The target is a bacterial DUF2274 domain-containing protein, possibly a single domain of it.

Target (residues unprefixed): MDVDETRPGEFRVTVSEGKSRSTHTVTVDPAYARRLGGDAVDAAALVRRSFEFLLEREPKESILGTFALPVIGRYFPEYEREIARRLGG

Starting antibody Fv (heavy chain H:, light chain L:, each numbered sequentially): VH: EVQLVESGGGLVQPGGSLRLSCAASGFTFSNYDFHWVRQAPGKGLEWVAYISPSSGRTSYADSVKGRFTISADTSKNTAYLQMNSLRAEDTAVYYCAREGYDFSDGGQRSADLGFAYWGQGTLVTVSS VL: DIQMTQSPSSLSASVGDRVTITCRASQSIENYLAWYQQKPGKAPKLLIYSATTLQSGVPSRFSGSRSGTDFTLTISSLQPEDFATYYCQQLLSSPLTFGQGTKVEIK

Co-folded model of the target and the binder:
């Protein structure tokens, strides 16, 4: 899985599984990232951990193509608690 | 033609139970998420719950958590809202709604499309 | 929870007037905002999704715009059939909250 910041607050995520790959565009609001991971949070790491969380629960084909990061919690209510734990330990 | 038809509303005493149904037709049921939205008499719209039939994922408004359960039966193309421990403030018209994307027209799933399809609603009255 | 503050609560206008309804989110929701029209005794009808995109079959006199957390529904020239209540809704996170509604009455 590759996570590339294409411009400030916007990430392209490429997920590869064998010969199959998917590409996603994810936006991250800095205030939202700080709520999850604190003032020193690395947004690219947040996006990577969030896709690890998603891929544990659904195939890459079920992940939305373009979305704002908080949308994950709309579909998986445990997301924000789980990701905060993974970021801080 | 996309159709959503609610049923199961009626008069019930406080503390009672009702099950609402949303019968769906004109599309592949399991491809879409379904929402319940209610409107108390003379009041605004309140989102209640959703279900994704393909994953079984659900979410609820705090006002109904622990009392209402949303479910789906893909073999019957029907979503349900089981309402327990009903209170007077649950009195409302209950709408079933579907998100607006349409795979048959080459559309893609997206979270920002709003609720393009609604049933006509079913009235639930909770009164002594 | 994300609060959606809608204003005004009601307004009166004449046919042909430009009407503006505002909705403010308590935090950033990006473009995850829809507008609905509801006539008495009817289900809501989707007008605008993604903050600015006109739903199929909706007249072009309706438009949506965004400035930060402030969202605006505009009716460029009010018609008799636009007499209704209008709601915004955020779609970013559960609960998927609605604004309180704006009743548009014709003078």
């Amino acid at each position: 899985m590759d996570v590339d910041e294409t411009r400030p607050g916007e990430f392209r995520v490429t997920v590869s599984e064998g010969k199959s790959r998917s590409t996603h565009t994810v936006t991250v609001d800095p205030a939202y990232a700080r709520r999850l991971g604190g003032d020193a949070v690395d947004a690219a790491a947040l996006v990577r951990r969030s896709f690890e969380f998603l891929l544990e629960r659904e195939p890459k084909e079920s992940i939305l193509g373009t979305f704002a990061l908080p949308v994950i919690g709309r579909y998986f209510p445990e997301y924000e608690r789980e990701i905060a734990r993974r970021l801080g330990g | 033609e996309v159709q959503l038809v609610e049923s199961g509303g009626g008069l019930v005493q406080p503390g009672g139970s009702l099950r609402l149904s949303c019968a769906a037709s004109g599309f592949t049921f399991s491809n879409y998420d379904f929402h319940w939205v209610r409107q108390a008499p003379g009041k605004g719209l309140e989102w209640v719950a959703y279900i994704s039939p393909s994953s079984g994922r659900t979410s609820y408004a705090d006002s109904v958590k622990g009392r209402f359960t949303i479910s789906a039966d893909t073999s019957k193309n029907t979503a349900y809202l089981q309402m327990n421990s009903l209170r007077a403030e649950d009195t409302a018209v209950y709408y079933c709604a579907r998100e607006g994307y349409d795979f048959s027209d080459g559309g893609q799933r997206s979270a920002d499309l709003g609720f393009a399809y609604w049933g006509q609603g079913t009235l639930v009255t909770v009164s002594s | 929870d994300i609060q959606m503050t809608q204003s005004p609560s009601s307004l009166s206008a004449s046919v042909g007037d430009r009407v503006t309804i505002t909705c403010r989110a308590s935090q950033s929701i990006e473009n995850y905002l829809a507008w609905y029209q509801q006539k008495p005794g009817k289900a809501p009808k989707l007008l605008i999704y993604s903050a600015t995109t006109l739903q199929s079959g909706v007249p072009s006199r309706f438009s949506g715009s965004r400035s930060g957390t402030d969202f605006t529904l505009t009716i460029s020239s009010l018609q008799p059939e636009d007499f209704a209540t209008y709601y915004c809704q955020q779609l970013l996170s559960s609960p998927l909250t609605f604004g309180q509604g704006t009743k548009v009455e014709i003078k």

All structures and binding outcomes here are computer predictions, not measurements.

The first variant is H:E99→D/H:G107→Y/H:A116→L, all in CDR-H3. H:E99 forms a salt bridge with R74 on a target helix, while the other two make no steady contact. Predicted binding is much weaker. The model cannot place the antibody reliably, so no individual mutation can be blamed.

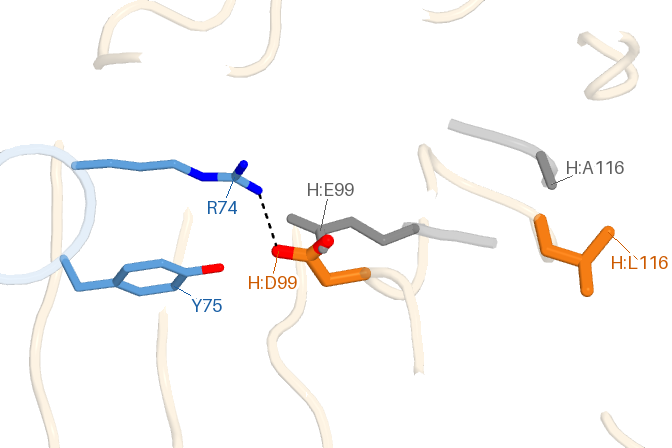
H:E99→D and H:A116→L with target R74 and Y75, showing old side chains in gray, new ones in orange and the target in blue. Here and below, any dashes link polar atoms that lie close in one sampled model; the text counts only contacts that most of the models share.

Again from the starting design, H:E99→D/H:F103→R/H:G107→Y shortens the acid paired with R74 and replaces two residues lacking steady contacts. Predicted affinity rises sharply, and this becomes the baseline. H:D99 keeps the salt bridge and hydrogen-bonds to Y75, while H:R103 pairs with E58. H:Y107 lies against the S22–H24 strand, E61 and G65, hydrogen-bonding to the T23 backbone, and its main chain bonds to those of E61 and I63. The loop probably benefits from gripping a wider surface. The contrast with the first variant suggests that H:R103 helps, H:L116 hurts, or both.

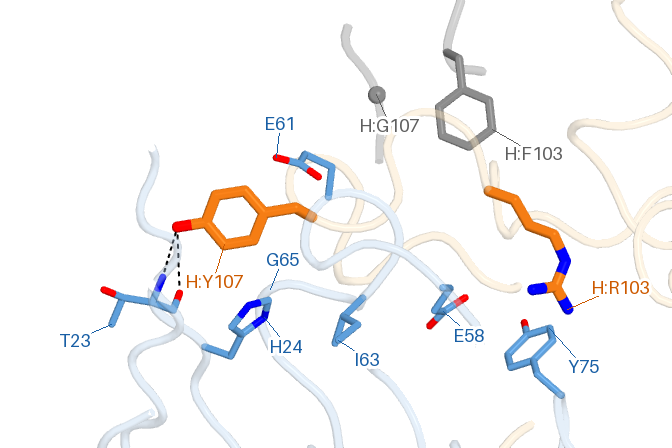
H:G107→Y and H:F103→R near T23, H24, E58 and E61, with the old binder laid onto the new pose.

H:G106→D/H:Y107→S/H:G114→F alters a glycine backbone-bonded to E61, the tyrosine on the strand, and a glycine with no steady contact. The result is a large predicted loss. The pose shifts, and none of the new residues holds the target. Removing the ring plausibly costs packing, and replacing the glycines may restrict the loop's shape.

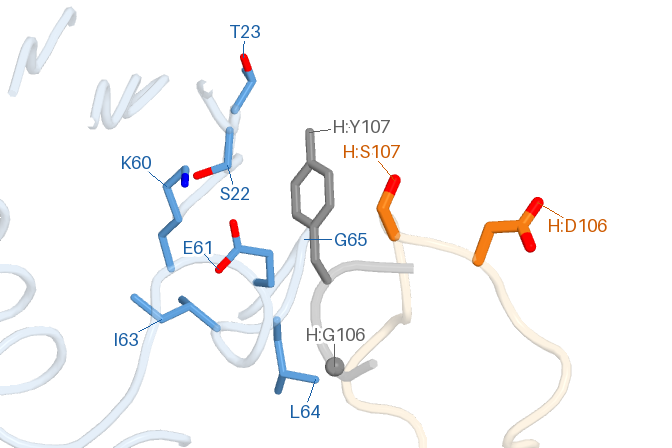
H:Y107→S and H:G106→D with target S22, T23, E61 and G65.

H:D33→E/H:Y107→S/H:L113→V combines the same serine with changes to a CDR-H1 acid that grazes Y75 and a leucine that contacts L64 and backbone-bonds to R74. Predicted binding is weaker. H:E33 now rests against Y75, but H:S107 only brushes I63 and G65, and H:V113 loses its hold. The added contact apparently cannot repay what the smaller side chains give up.

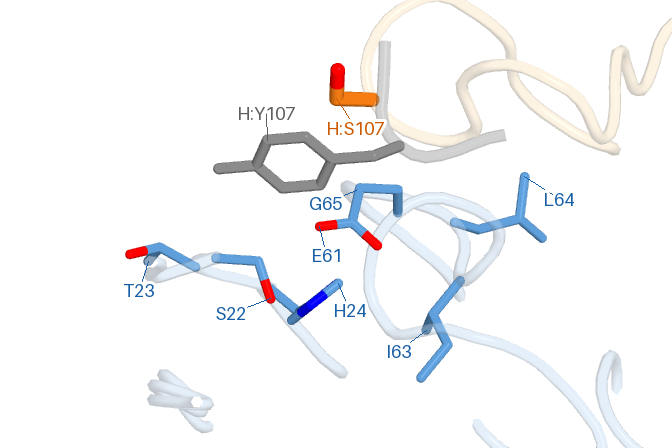
H:Y107→S beside target S22–H24 and E61.

H:Y107→T/H:L113→F revisits the strand-binding tyrosine and the leucine against L64. Predicted affinity falls steeply. H:F113 settles against V71 and R74, but H:T107 has no steady contact. Threonine, like serine, offers a hydroxyl without the ring's reach or surface, which may explain why neither holds the strand.

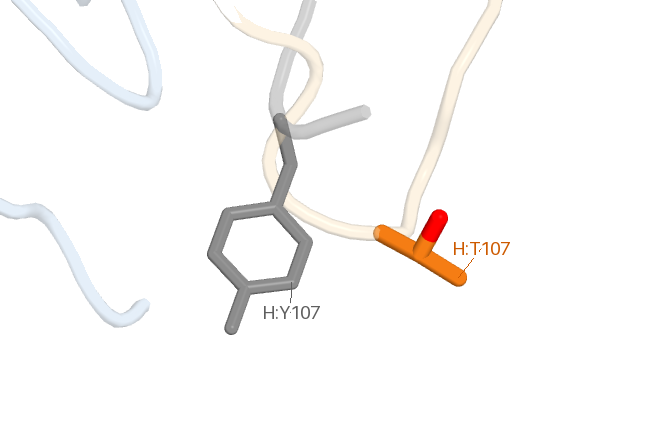
H:Y107→T with the old binder laid onto the new pose and no target residue near enough to draw.

H:Q108→T/H:A116→L changes two CDR-H3 residues that have no stable contact with the target. There is a predicted loss. Neither replacement engages the target, so the contacts do not explain it; an effect on loop conformation is possible.

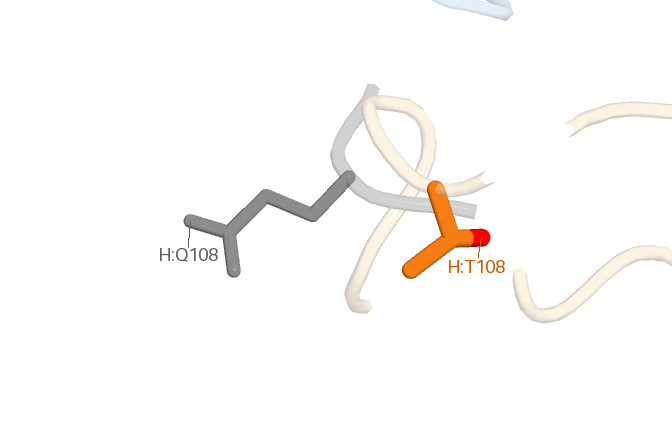
H:Q108→T, with no target residue within drawing range.

H:Q108→T/L:S93→E pairs that threonine with a mutation in CDR-L3, where the serine also lacks a steady partner. Predicted binding is stronger, and both mutations join the baseline. H:T108 still makes no lasting contact, whereas L:E93 forms a salt bridge with R35 and lies against P70. The new charge pair is the likeliest cause, despite the like charge of nearby E80, though the glutamate is not tested alone.

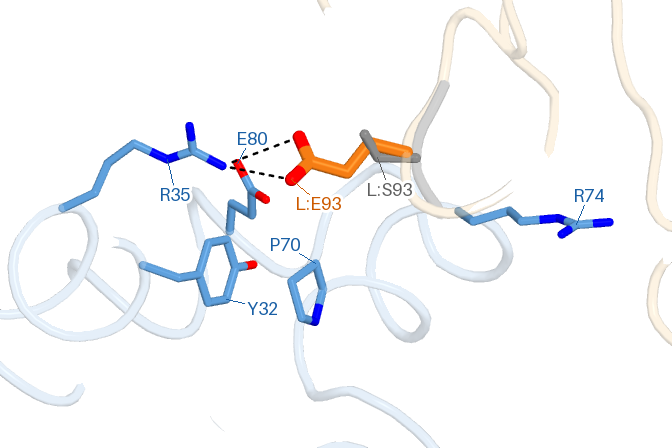
L:S93→E among target R35, P70 and E80.

Next comes H:Y101→A/H:D112→E/H:A116→L. H:Y101 hydrogen-bonds to E58 and the S62 backbone and contacts L64 and Y75; the other two have no steady partners. Predicted binding weakens greatly. H:A101 merely grazes Y75, and the other replacements add no contact. The lost tyrosine is one possible cause, but H:L116 is also suspect, since every variant carrying it shows a predicted loss.

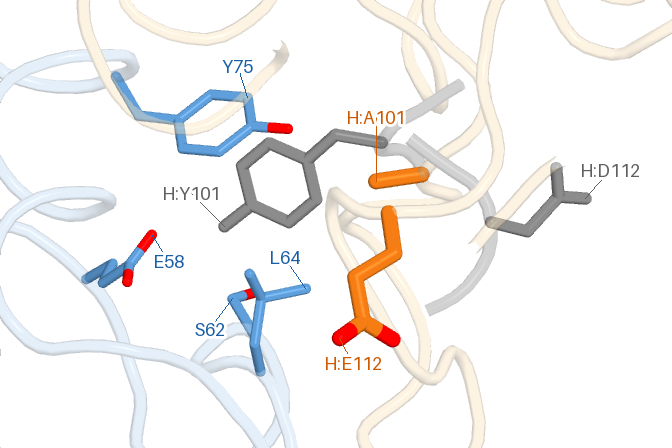
H:Y101→A and H:D112→E with target E58, S62, L64 and Y75.

H:D99→G/H:F115→I/L:L91→M changes three residues around R74: the acid that binds it and Y75, a phenylalanine at its edge, and a leucine that rests against it and bonds to it through the backbone. A large predicted loss follows. L:M91 keeps the backbone bond, but H:G99 and H:I115 make no steady contact. Depriving R74 of its countercharge is probably a major cost.

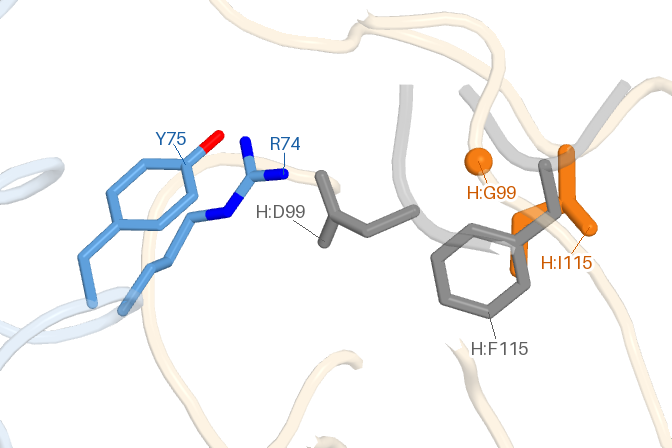
H:D99→G and H:F115→I beside target R74 and Y75.

H:Y101→A/H:D105→K/L:S28→R again removes the tyrosine contacting E58, S62, L64 and Y75, along with an aspartate just within reach of E61 and a CDR-L1 serine skimming D29. Predicted affinity rises, and all three mutations are carried forward. None of the new side chains makes a firm contact, but H:R109 takes over the S62 backbone bond and the L64 contact, so the tyrosine appears replaceable. Added positive charge near E61 and D29 may help, although no new salt bridge confirms this.

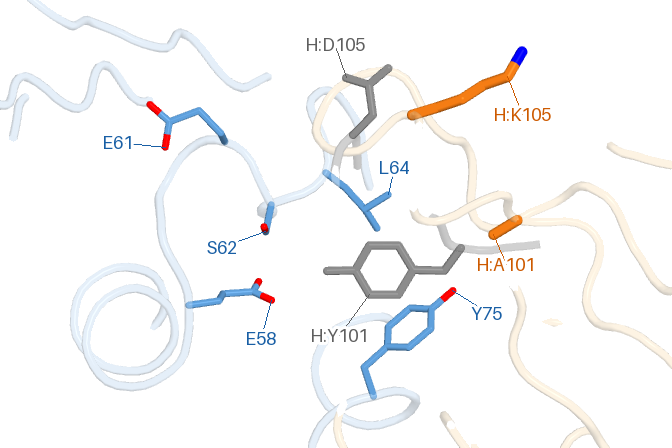
H:Y101→A and H:D105→K near target E58, E61, S62 and L64.

H:Y107→S/L:Y32→D/L:E93→T replaces the tyrosine on T23 and H24, the glutamate paired with R35, and a CDR-L1 tyrosine that covers A68 and V71 and bonds to the A68 backbone. Predicted affinity drops heavily. No dependable pose emerges, plausibly because both chains lose anchors at once, and the individual costs cannot be separated.

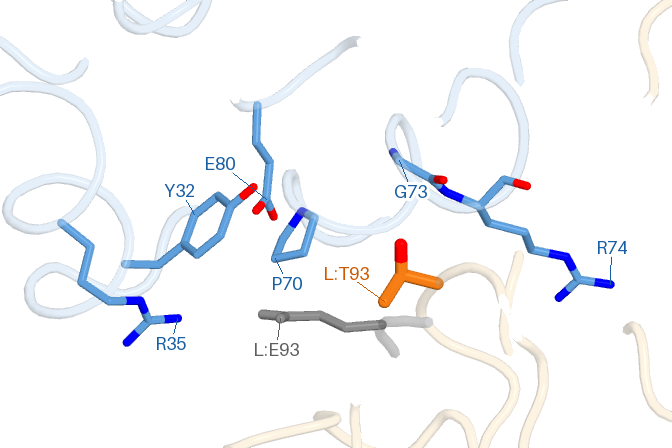
L:E93→T with target R35, P70 and E80.

In H:R109→T/L:L91→F/L:L92→R, the outgoing arginine holds S62 and L64, L:L91 backbone-bonds to R74, and L:L92 sits against P70. Predicted binding is far weaker. The light-chain replacements keep those contacts, but H:T109 bonds instead to the main chain of G65 and T66, and H:Y107 leaves T23 and H24. A rearranged CDR-H3 may be responsible, though bulk or charge in CDR-L3 could contribute.

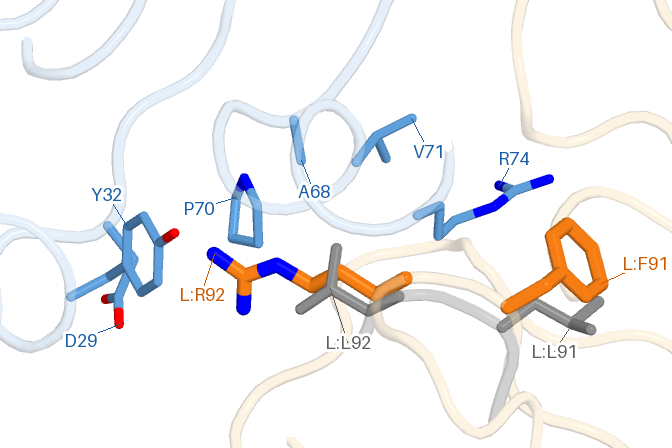
L:L92→R and L:L91→F near target A68, P70, V71 and R74.

H:S59→V/L:E93→S/L:S94→T changes a CDR-H2 serine against P77, the glutamate bridging to R35, and a serine lightly touching R74. The predicted loss is large. H:V59 keeps the P77 contact and L:T94 leans on R74, but L:S93 only skims P70 and R74. The missing salt bridge is the most evident explanation.

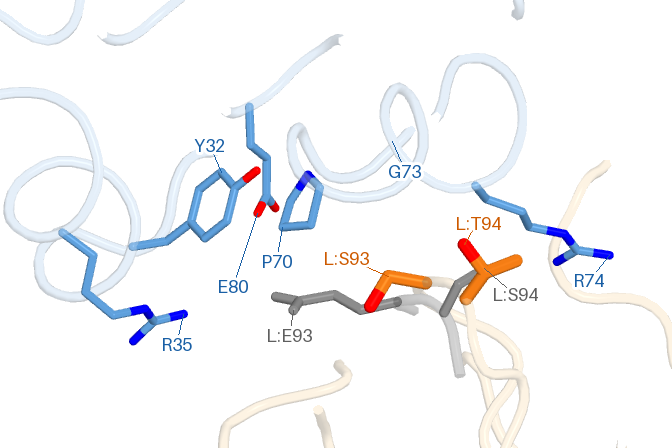
L:E93→S and L:S94→T with target R35, P70 and R74.

H:D99→Y/H:R109→F/L:E93→I substitutes uncharged, bulky side chains for the partners of R74, S62 and L64, and R35. Predicted affinity falls a long way. H:Y99 contacts and hydrogen-bonds to R74, and L:I93 still meets P70, but both salt bridges are gone and H:F109 makes only glancing contact. Packing seems a poor substitute for charge pairing at these target arginines.

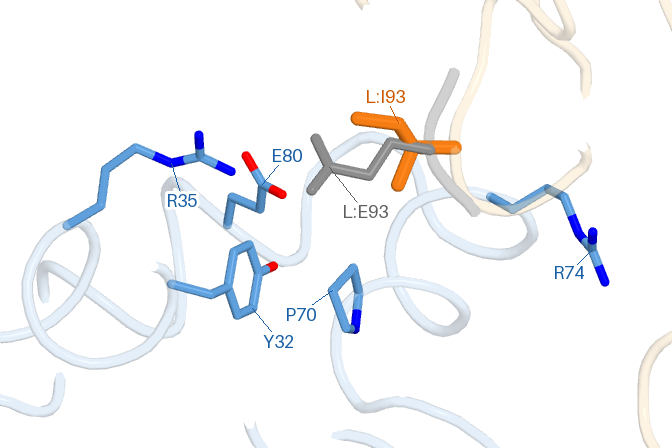
L:E93→I near target R35, P70 and E80.

H:Y50→F/H:S110→N involves two marginal contacts, a CDR-H2 tyrosine by R74 and Y75 and a CDR-H3 serine by L64. Predicted binding is essentially unchanged, and the baseline stands. H:F50 rests against Y75 and H:N110 stays peripheral, suggesting that neither original hydroxyl contributes much here.

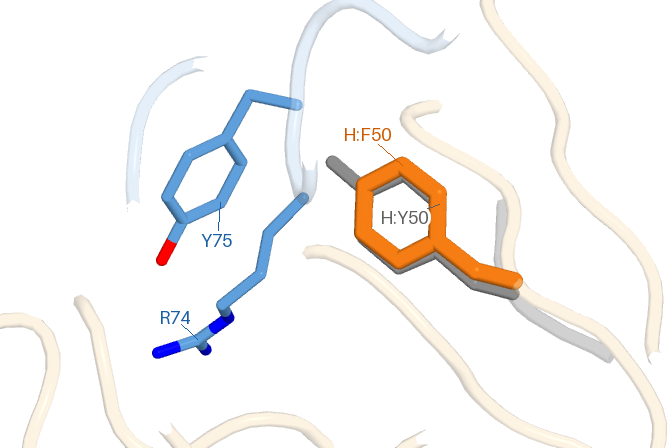
H:Y50→F beside target R74 and Y75.

L:R28→K/L:E30→Q/L:L92→I changes an arginine grazing D29, a glutamate hydrogen-bonded to T27, and the leucine on P70. Predicted affinity holds about level, and the mutations are not kept. L:K28 forms a salt bridge with D29, L:Q30 retains the T27 bond, and L:I92 contacts A68, P70 and V71, while L:E93 slips off P70. These similar side chains seem tolerated, but their extra contacts bring no net predicted gain.

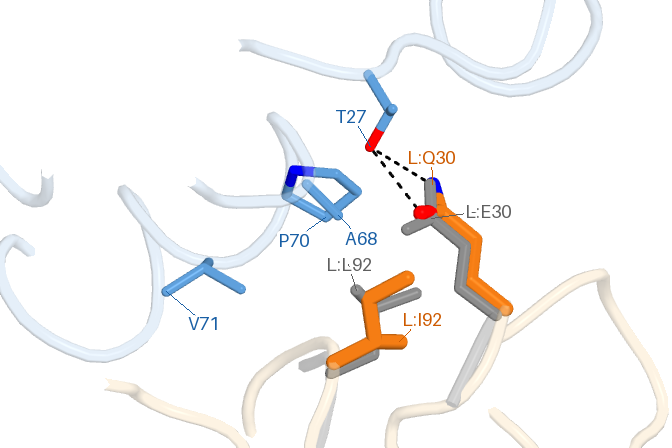
L:L92→I and L:E30→Q with target T27, A68, P70 and V71.

The best design overall carries H:E99→D/H:Y101→A/H:F103→R/H:D105→K/H:G107→Y/H:Q108→T/L:S28→R/L:S93→E. Its interface is confidently modelled, and its predicted binding is far stronger than that of the starting design.

Final sequence: VH: EVQLVESGGGLVQPGGSLRLSCAASGFTFSNYDFHWVRQAPGKGLEWVAYISPSSGRTSYADSVKGRFTISADTSKNTAYLQMNSLRAEDTAVYYCARDGADRSKGYTRSADLGFAYWGQGTLVTVSS VL: DIQMTQSPSSLSASVGDRVTITCRASQRIENYLAWYQQKPGKAPKLLIYSATTLQSGVPSRFSGSRSGTDFTLTISSLQPEDFATYYCQQLLESPLTFGQGTKVEIK

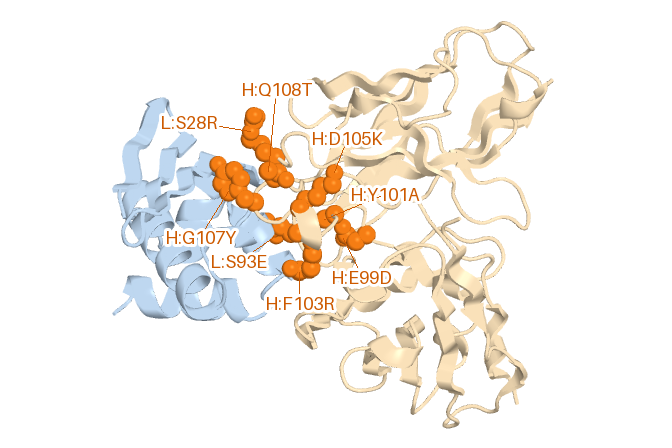
The whole final complex, with the target in pale blue, the binder in pale orange and side chains that differ from the start as orange spheres.

The predictions favor a binder that meets the target's helical arginines with acids: aspartate at H:99 for R74 and glutamate at L:93 for R35. They also favor tyrosine at H:107, reaching the T23–H24 strand, and arginine at H:109, covering S62 and L64 once H:101 is alanine. The A68, P70 and V71 patch appears to suit tyrosine at L:32 and leucine or isoleucine at L:92, while T27 accepts a hydrogen bond from glutamate or glutamine at L:30. L:L91, L:L96 and H:A111 complete the surroundings of R74.

The predictions disfavor small polar residues at H:107, uncharged residues at H:99 or L:93, threonine or phenylalanine at H:109, and leucine at H:116, even though that position makes no steady target contact. Every variant combines mutations, so these preferences are inferences, firmest where the same pattern recurs, as at H:107 and L:93.